Side-chain replacements in a minibinder against 2-methylisocitrate lyase

The target was a 2-methylisocitrate lyase of the PEP mutase family, from Sphingomonadales.

Target sequence: MSGTELRAKLAGENIIAAPGIYDHMSLLMANEVGFDAHYASGYWGTASAMGEPDVGIAGYADFIRIFAAFAAKSRAPVIADADTGFGSLANLAHAVKGYQKAGIAAMQIEDQAFPKICGHVEQAVSAPAEEMVRRLHVAVEARGDGDMLIIARSDARRIEGLEAAIARLQLYAENGADILFLEAPRSREEIRQAASEIDKPLLLNAAHGGFTPILPPAEYQELGVKLVIYPAGAPLAAAQAARNFYTGLKSGDANGEGEGHFDFTEMSRLLGIDDVVALQKRHGGA

Starting binder sequence: MLTIKEKKKLYEEERDEYRELNKKVWKEILSLENDKIRKKYEKEALELHEIFLQKLKEAKDNFEKRREILIEARKVLNKILKEVEKELN

Predicted starting complex, target first:
């Protein structure tokens, strides 16, 4: 159902701008603001749940635990990162079934070579295109009659160039991908070219510290983009706010008399306290 | 005389048929147990993809030409499929 909902939204005229969710606090805030989809990254999920870098330390068991919990509470379809499929084709098939059972709307699979090396440490090495085709065939088979969308991500632009990345994405579209994710285009012109040559929905990553031009959603829409994710903004903003509070506390400042604290009573409401109180009242308890 | 919208629809129908055939061809290629034979057909399918992708790029928004390109591509895909099926049987 959630994949069907996301597909319907992608058929509309407006771009989907999906914020990153990385813990339940960020999920509650995203639910309140209201978005057409939420993005659950492996990078920020690993950072939040484990305090570790995204270099292959987290596996399927870590990702499914985190992302299934998000899918259970999200008011919008959840798009979830699955790296290269967590190893073998058997690992990938297992992950597809698990993500689908968890209610994830779209599973992101990338064409990097396994084992994964973080693209920010050294340039990522793409697997041969036929290996990614094999991953996609396995994912489609494992999905069966389910409605979860398959996102094919290519990181090839950085090493093989834009034309090669577009060719890979078109091949993936022909082999079962529902959404095509181009990582790291370098300019508006590259984005427009990719969007004009690809005839399935194009997804871009508007991440701080990456190579993709960071633009408002309306500008991506003008270029032909159907889905843009903003995975890093919320976690980096939260980290800055937390550091500011801790620095003030350490220096002897009063407990958060500063501006920008989320209201405690509102947080309790978002956590569902009113429903708990109502339940107790209906049954004569305290 | 067909409108642009009608020409686009015919192209999209041909594209859907091309995609189904291409997916079937790749499935059969990937199931080949002999590594040398499988890599031969993987290379042929990738070369076909590059050739026809370039032709589609040159055709731009000419949906009649794009449709004809996909009809030609399907003919080549069917030849590959027959050869691969002989290797499987």
């Amino acid at each position: 159902m959630s994949g069907t909902e996301l597909r319907a939204k992608l058929a509309g005229e407006n771009i989907i701008a999906a914020p990153g969710i990385y813990d339940h606090m960020s999920l509650l805030m995203a639910n309140e603001v209201g978005f057409d989809a939420h993005y659950a990254s492996g990078y920020w999920g690993t950072a939040s749940a484990m305090g570790e870098p995204d270099v292959g330390i987290a596996g399927y068991a870590d990702f499914i635990r985190i992302f299934a919990a998000f899918a259970a509470k999200s008011r919008a379809p959840v798009i979830a990162d699955a790296d290269t499929g967590f190893g073998s084709l058997a690992n990938l098939a297992h992950a597809v079934k698990g993500y689908q059972k968890a209610g994830i709307a779209a599973m992101q699979i990338e064409d990097q070579a396994f084992p994964k090396i973080c693209g920010h440490v050294e340039q990522a090495v793409s697997a041969p295109a036929e290996e990614m085709v094999r991953r996609l065939h396995v994912a489609v088979e494992a999905r069966g009659d389910g409605d979860m969308l398959i996102i094919a991500r290519s990181d090839a632009r950085r090493i093989e160039g834009l034309e090669a990345a577009i060719a890979r994405l078109q091949l993936y579209a022909e082999n079962g991908a529902d959404i095509l994710f181009l990582e790291a285009p370098r300019s508006r012109e590259e984005i427009r070219q990719a969007a004009s040559e690809i005839d399935k929905p194009l997804l871009l990553n508007a991440a701080h510290g990456g190579f993709t031009p960071i633009l408002p959603p309306a500008e991506y829409q003008e270029l032909g983009v159907k889905l843009v994710i903003y995975p890093a903004g919320a976690p980096l903003a939260a980290a800055q706010a937390a550091r500011n509070f801790y620095t003030g506390l350490k220096s002897g400042d009063a407990n958060g008399e500063g501006e920008g604290h989320f209201d405690f009573t509102e947080m309790s409401r978002l956590l569902g306290i009113d429903d708990v109180v109502a339940l107790q009242k209906r049954h004569g308890g305290a | 005389m067909l409108t642009i919208k009608e020409k686009k629809k015919l192209y999209e129908e041909e594209r859907d048929e091309y995609r189904e055939l291409n997916k079937k061809v790749w499935k059969e290629i990937l199931s080949l147990e002999n590594d040398k034979i499988r890599k031969k057909y993987e290379k042929e399918a990738l070369e076909l993809h590059e050739i026809f992708l370039q032709k589609l790029k040159e055709a731009k928004d000419n949906f009649e030409k794009r449709r004809e390109i996909l009809i030609e591509a399907r003919k080549v895909l069917n030849k590959i499929l027959k050869e691969v099926e002989k290797e499987l049987n």

All structures and changes in binding described here came from computational prediction, and none was measured.

The first variant combined Lys23Arg and Leu30Phe in the binder's first helix. Lys23 had rested against target His137 and Asn175, and Leu30 against Val133, Arg134 and His137. The variant was expected to be a stronger binder and became the template. Arg23 retained only Asn175, while Phe30 kept all the leucine's partners. Elsewhere, binder Asn22 gained a hydrogen bond to target Asn175, and binder Tyr11 lost one to Asp199. The aromatic ring may have covered its patch more fully, although the two contributions could not be separated.

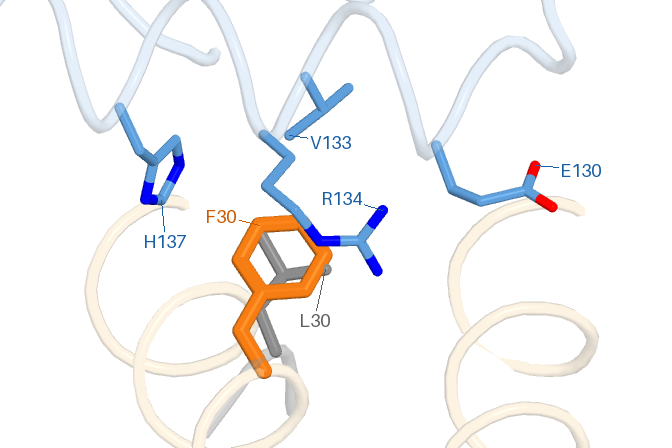
Leu30Phe beside target Glu130, Val133, Arg134 and His137, with the old side chain gray, the new one orange and target residues blue. In every panel, a dashed line is a polar contact in that particular model; some don't hold up in repeat predictions, and the text doesn't count them.

In the second helix, Leu53Phe altered a residue that lay on target Ala167 and Gln170. Predicted affinity rose, and this variant became the template, carrying Arg23, Phe30 and Phe53. The phenylalanine preserved both contacts and also reached Ile166 and Glu197, suggesting that there had been room to bury more nonpolar surface.

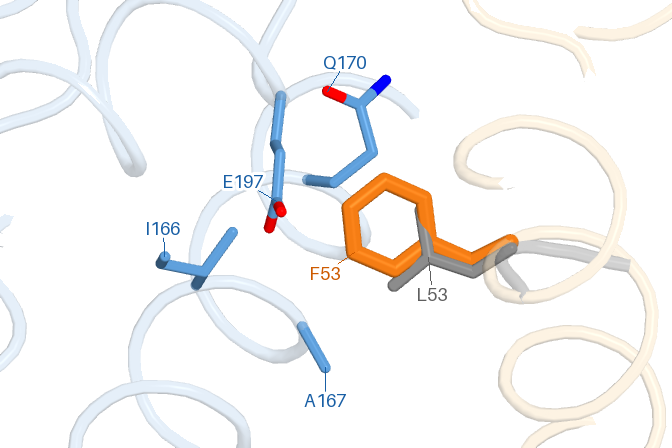
Leu53Phe with target Ile166, Ala167, Gln170 and Glu197.

Glu17Lys and Arg19Tyr were introduced together in the first helix. Glu17 had no persistent contact with the target, whereas Arg19 lay against Glu174 and formed salt bridges with it and Asp199, close to Lys200. The pair was predicted to be severely damaging and was discarded. The binder docked differently, with Tyr19 against target Glu160 and Ala164 and hydrogen-bonded to the Glu160 backbone; Lys17 still had no steady partner. Removing the positive charge at 19 had plausibly released an anchor.

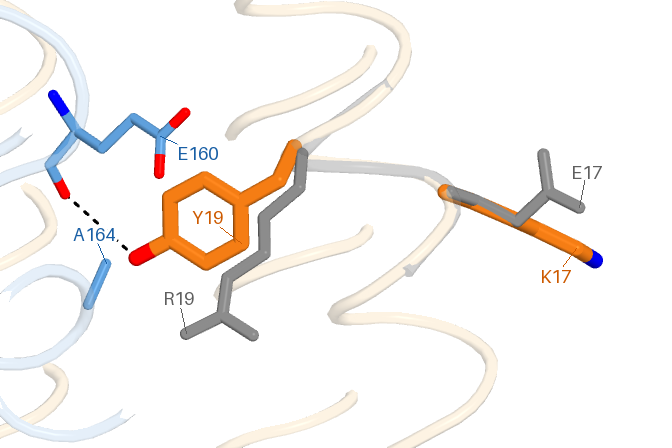
Arg19Tyr and Glu17Lys with target Glu160 and Ala164, the earlier binder superimposed on the new pose.

The next variant paired the reversion Phe30Leu with Glu42Ala in the second helix. Phe30 had covered target Val133, Arg134 and His137, while Glu42 formed a salt bridge with Arg134 and sat against the similarly charged Glu130. It underperformed the template in silico and was not kept. Leu30 no longer reached His137, Ala42 touched only Glu130, and binder Leu46 lost contact with Glu130. Reduced packing, the missing salt bridge or both could have been responsible.

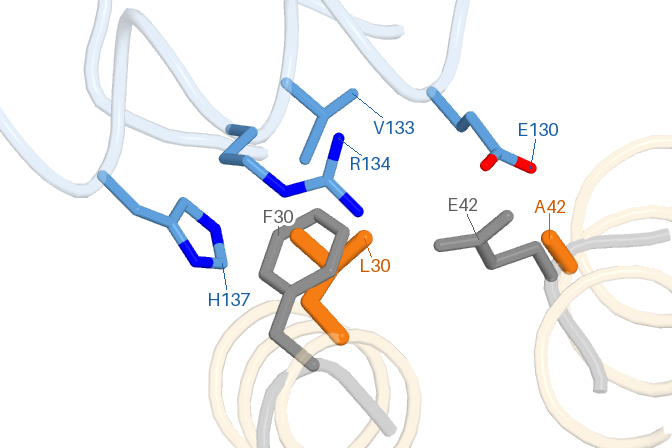
Phe30Leu and Glu42Ala with target Glu130, Val133, Arg134 and His137.

Tyr18Asn removed a first-helix ring that leaned on target Glu174. The replacement was predicted to be tolerated, without advantage, and the template stood. Asn18 made no lasting contact with the target, so the tyrosine's packing had probably contributed little.

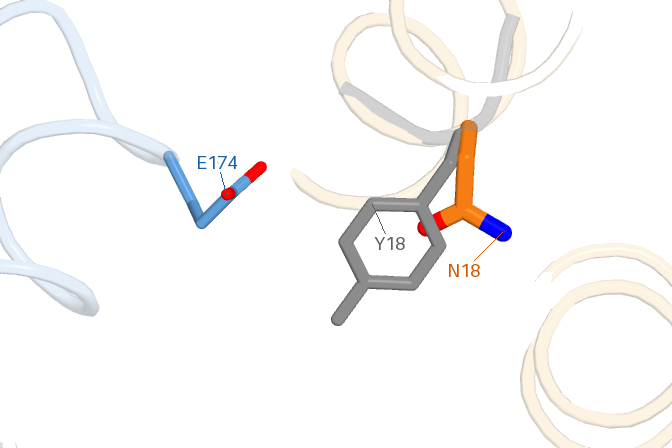
Tyr18Asn beside target Glu174.

Two second-helix replacements, Glu42Asp and Lys57Tyr, were then combined. Glu42 had been paired with target Arg134, and Lys57 had formed a salt bridge with Glu163 while resting on Glu197. The combination was predicted to destabilize the complex greatly and was dropped. No reliable binding arrangement emerged from which to read new contacts. Tyrosine could not complement the acidic residues as lysine had, and the shorter aspartate may have reached Arg134 poorly, but neither explanation was tested alone.

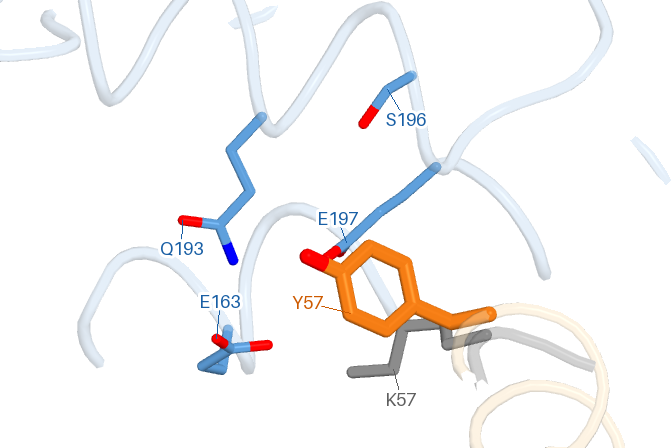
Lys57Tyr, superimposed on the template's pose, with target Glu163, Gln193, Ser196 and Glu197.

Trp26Phe reduced the size of a first-helix ring that spanned target Glu130, Val133 and Asn175. Predicted affinity fell, and tryptophan was retained. Phe26 kept Val133 and picked up Leu171, but left Glu130 and Asn175. The binder's Arg19 also lost its salt bridge to Glu174, and Asn22 its hydrogen bond to that residue's backbone. The broad indole therefore seemed both to fill the site and to hold neighboring polar groups in register.

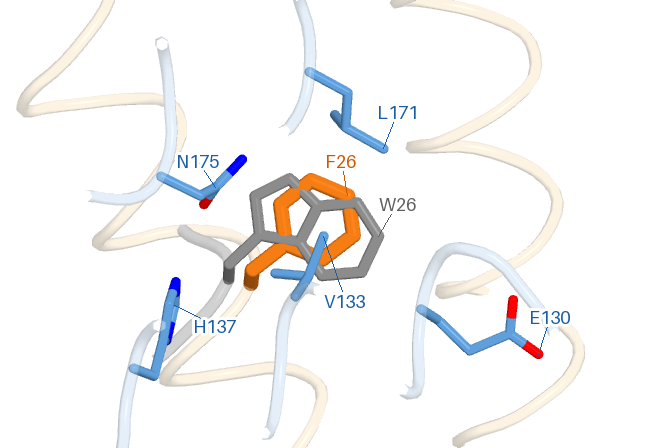
Trp26Phe among target Glu130, Val133, His137, Leu171 and Asn175.

Leu46Ile moved the branch point of a second-helix side chain in contact with target Glu130. Predicted affinity was essentially unchanged, and the replacement was not adopted. Ile46 only grazed Ala129, Glu130 and Leu171, which suggested that a close fit mattered little here.

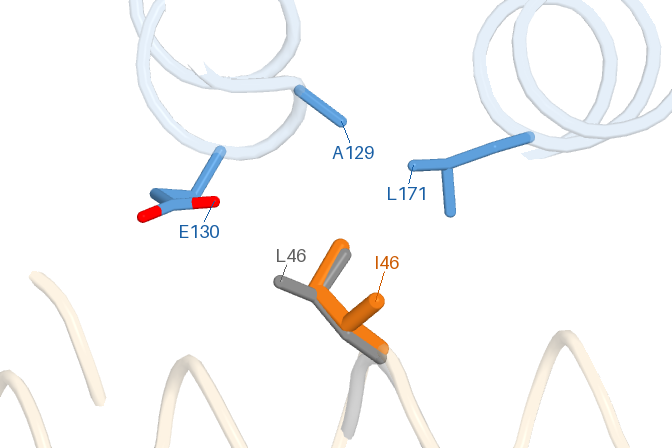
Leu46Ile near target Ala129, Glu130 and Leu171.

Trp26Leu placed an aliphatic side chain where the indole had met target Glu130, Val133 and Asn175. This variant was expected to be a much weaker binder and was set aside. Leu26 made only glancing contact with Val133, His137 and Asn175, and binder Asn22 lost its hydrogen bonds to both Asn175 and the Glu174 backbone. The decline from tryptophan through phenylalanine to leucine implied a need for a large, flat surface, beyond hydrophobicity alone.

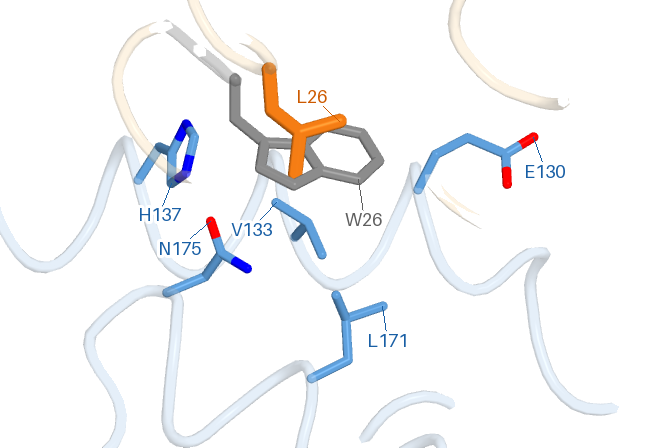
Trp26Leu among target Glu130, Val133, His137, Leu171 and Asn175.

Arg19Lys was combined with Phe30Leu, altering both the residue that bridged target Glu174 and Asp199 and the ring over Val133, Arg134 and His137. The variant underperformed by a wide margin in silico, leaving the template in place. Leu30 kept the same partners, but Lys19 paired only with Asp199, and binder Asn22 and His49 lost hydrogen bonds to the target. Lysine's compact charged group may have been unable to engage both acids as the guanidinium had, though the smaller residue at 30 could also have contributed.

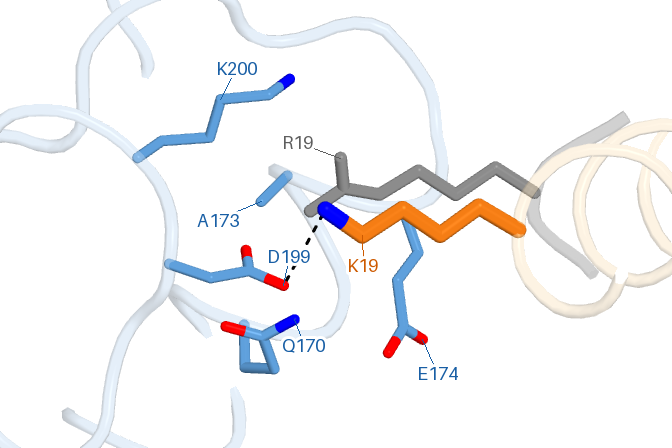
Arg19Lys with target Gln170, Ala173, Glu174, Asp199 and Lys200.

Arg23Asn shortened and neutralized a side chain that rested on target Asn175. In silico the variant performed on a par with the template, which was retained. Asn23 lay against His137 and formed a hydrogen bond to the Glu174 backbone. These contacts may have offset the one lost, and a positive charge appeared unnecessary here.

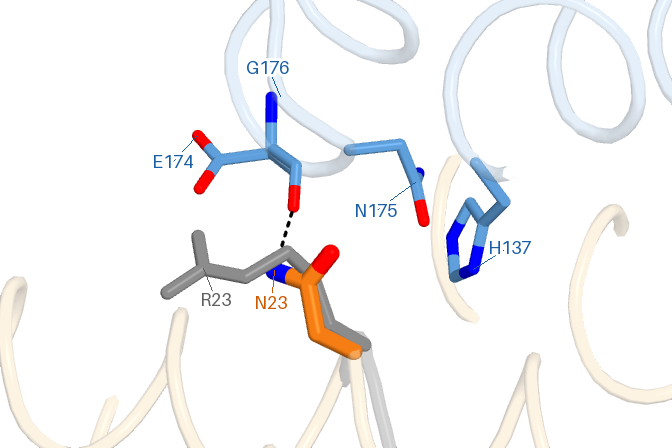
Arg23Asn with target His137, Glu174, Asn175 and Gly176.

Arg19Glu and Phe30Ile together reversed the charge facing target Glu174 and Asp199 and removed the ring from Val133, Arg134 and His137. Predicted affinity fell sharply, and neither replacement was kept. The binder could not be placed with confidence. Repulsion between Glu19 and the two target acids was a likely cause, but the share due to the β-branched Ile30 remained unknown.

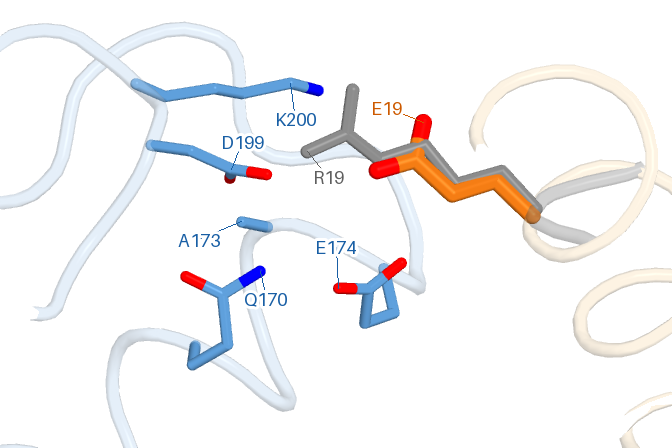
Arg19Glu, superimposed on the template's pose, with target Gln170, Ala173, Glu174, Asp199 and Lys200.

Arg19Leu and Glu42Ile put hydrophobic side chains in place of two charged ones, which had formed salt bridges with target Glu174 and Asp199 and with Arg134, respectively. The pair was predicted to be highly damaging and was rejected. The binder shifted, leaving Leu19 on Glu174 and Ile42 on Glu130, and its Arg15 lost a salt bridge to Asp199. Nonpolar contact apparently could not substitute for this set of charge pairs.

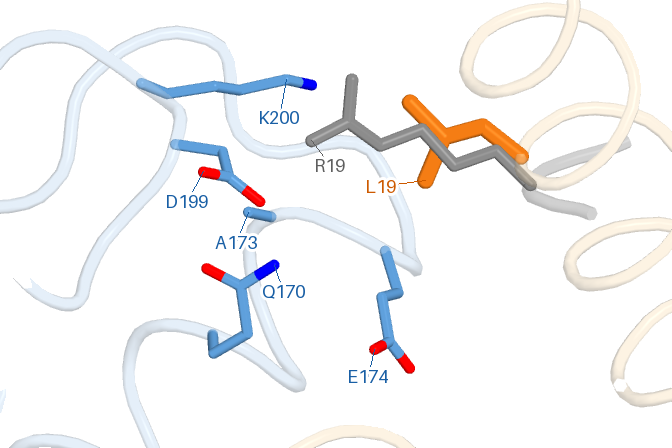
Arg19Leu with target Gln170, Ala173, Glu174, Asp199 and Lys200.

Arg19Tyr was also examined alone, again replacing the link to target Glu174 and Asp199. It was predicted to destabilize the complex severely and was not carried forward. No dependable pose was obtained. Tyrosine at 19 was thus sufficient for a large predicted loss without Glu17Lys, consistent with a requirement for arginine's charge and forked hydrogen-bonding group.

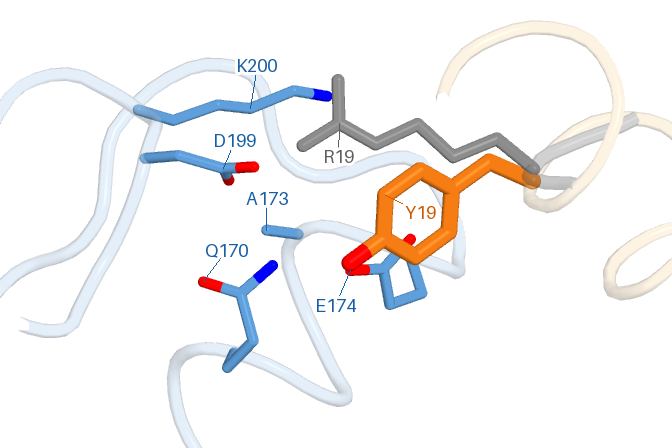
Arg19Tyr, superimposed on the template's pose, with target Gln170, Ala173, Glu174, Asp199 and Lys200.

Glu42Met and His49Phe were made together in the second helix. Glu42 had paired with target Arg134 beside Glu130, while His49 touched Gln170 and Leu171 and hydrogen-bonded to the backbone of Ala167 and Leu171. The variant was expected to bind about as well as the template and did not displace it. Met42 rested on Glu130, Phe49 lay over Ala167, Gln170 and Leu171, and binder Leu46 gained contact with Leu171. Added packing, and perhaps relief of repulsion from Glu130, may have balanced the lost polar interactions.

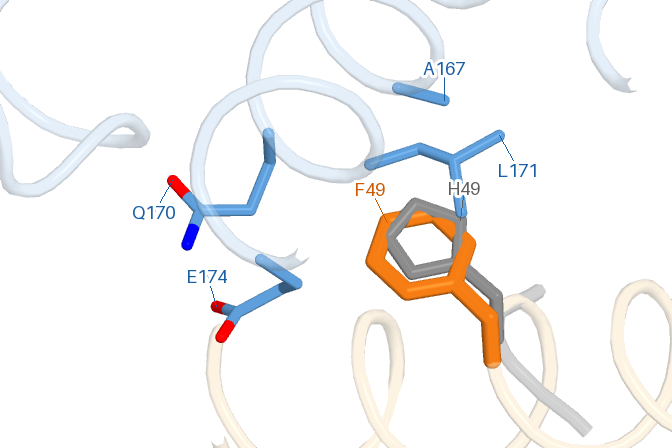
His49Phe with target Ala167, Gln170, Leu171 and Glu174.

Lys27Arg and Phe30Asp changed a first-helix residue that merely brushed target His137, along with the ring covering Val133, Arg134 and His137. A much weaker binder was predicted, and the template was kept. Arg27 remained marginal, while Asp30 formed a salt bridge with Arg134 but left Val133 and His137; binder Trp26 exchanged Asn175 for His137. The new charge pair probably failed to repay the lost packing, although Asp30 was not examined separately.

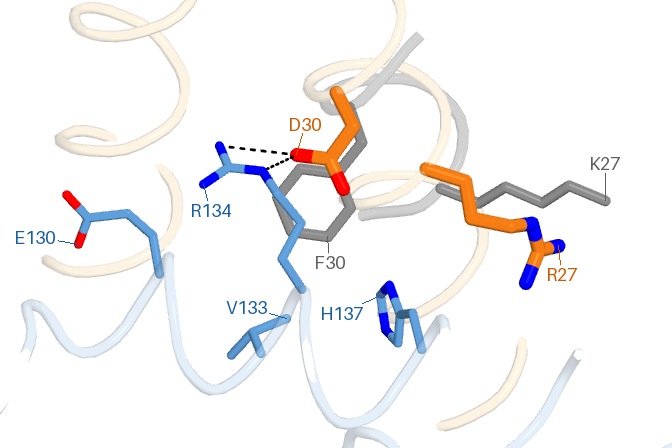
Phe30Asp and Lys27Arg with target Glu130, Val133, Arg134 and His137.

The best design overall was the template carrying Lys23Arg, Leu30Phe and Leu53Phe. Its interface was modelled with confidence, and it was expected to be a much stronger binder than the starting design.

Final binder sequence: MLTIKEKKKLYEEERDEYRELNRKVWKEIFSLENDKIRKKYEKEALELHEIFFQKLKEAKDNFEKRREILIEARKVLNKILKEVEKELN

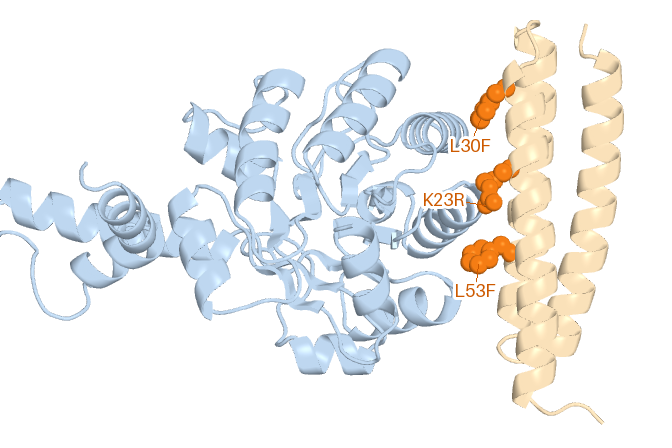
The final complex, with the target pale blue, the binder pale orange and side chains differing from the start shown as orange spheres.

Taken together, the predictions favored a binder that laid aromatic rings across the target's helices and met its acidic residues with positive charge. The clearest preferences were for tryptophan at binder position 26, over target Glu130, Val133 and Asn175; arginine at 19, between Glu174 and Asp199; and phenylalanine over leucine at 53, against Ile166, Ala167, Gln170 and Glu197. Phenylalanine at 30, covering Val133, Arg134 and His137, and lysine at 57, paired with Glu163, also appeared worth keeping, though each was changed only alongside another residue.

Binder positions 18, 23 and 46 tolerated the alternatives tried, as did 42 and 49 when methionine and phenylalanine were introduced together. The predictions argued against shrinking Trp26, against replacing Arg19, since even the variant retaining a positive charge there fared badly, and, more tentatively, against trading the ring at 30 for a smaller or charged side chain.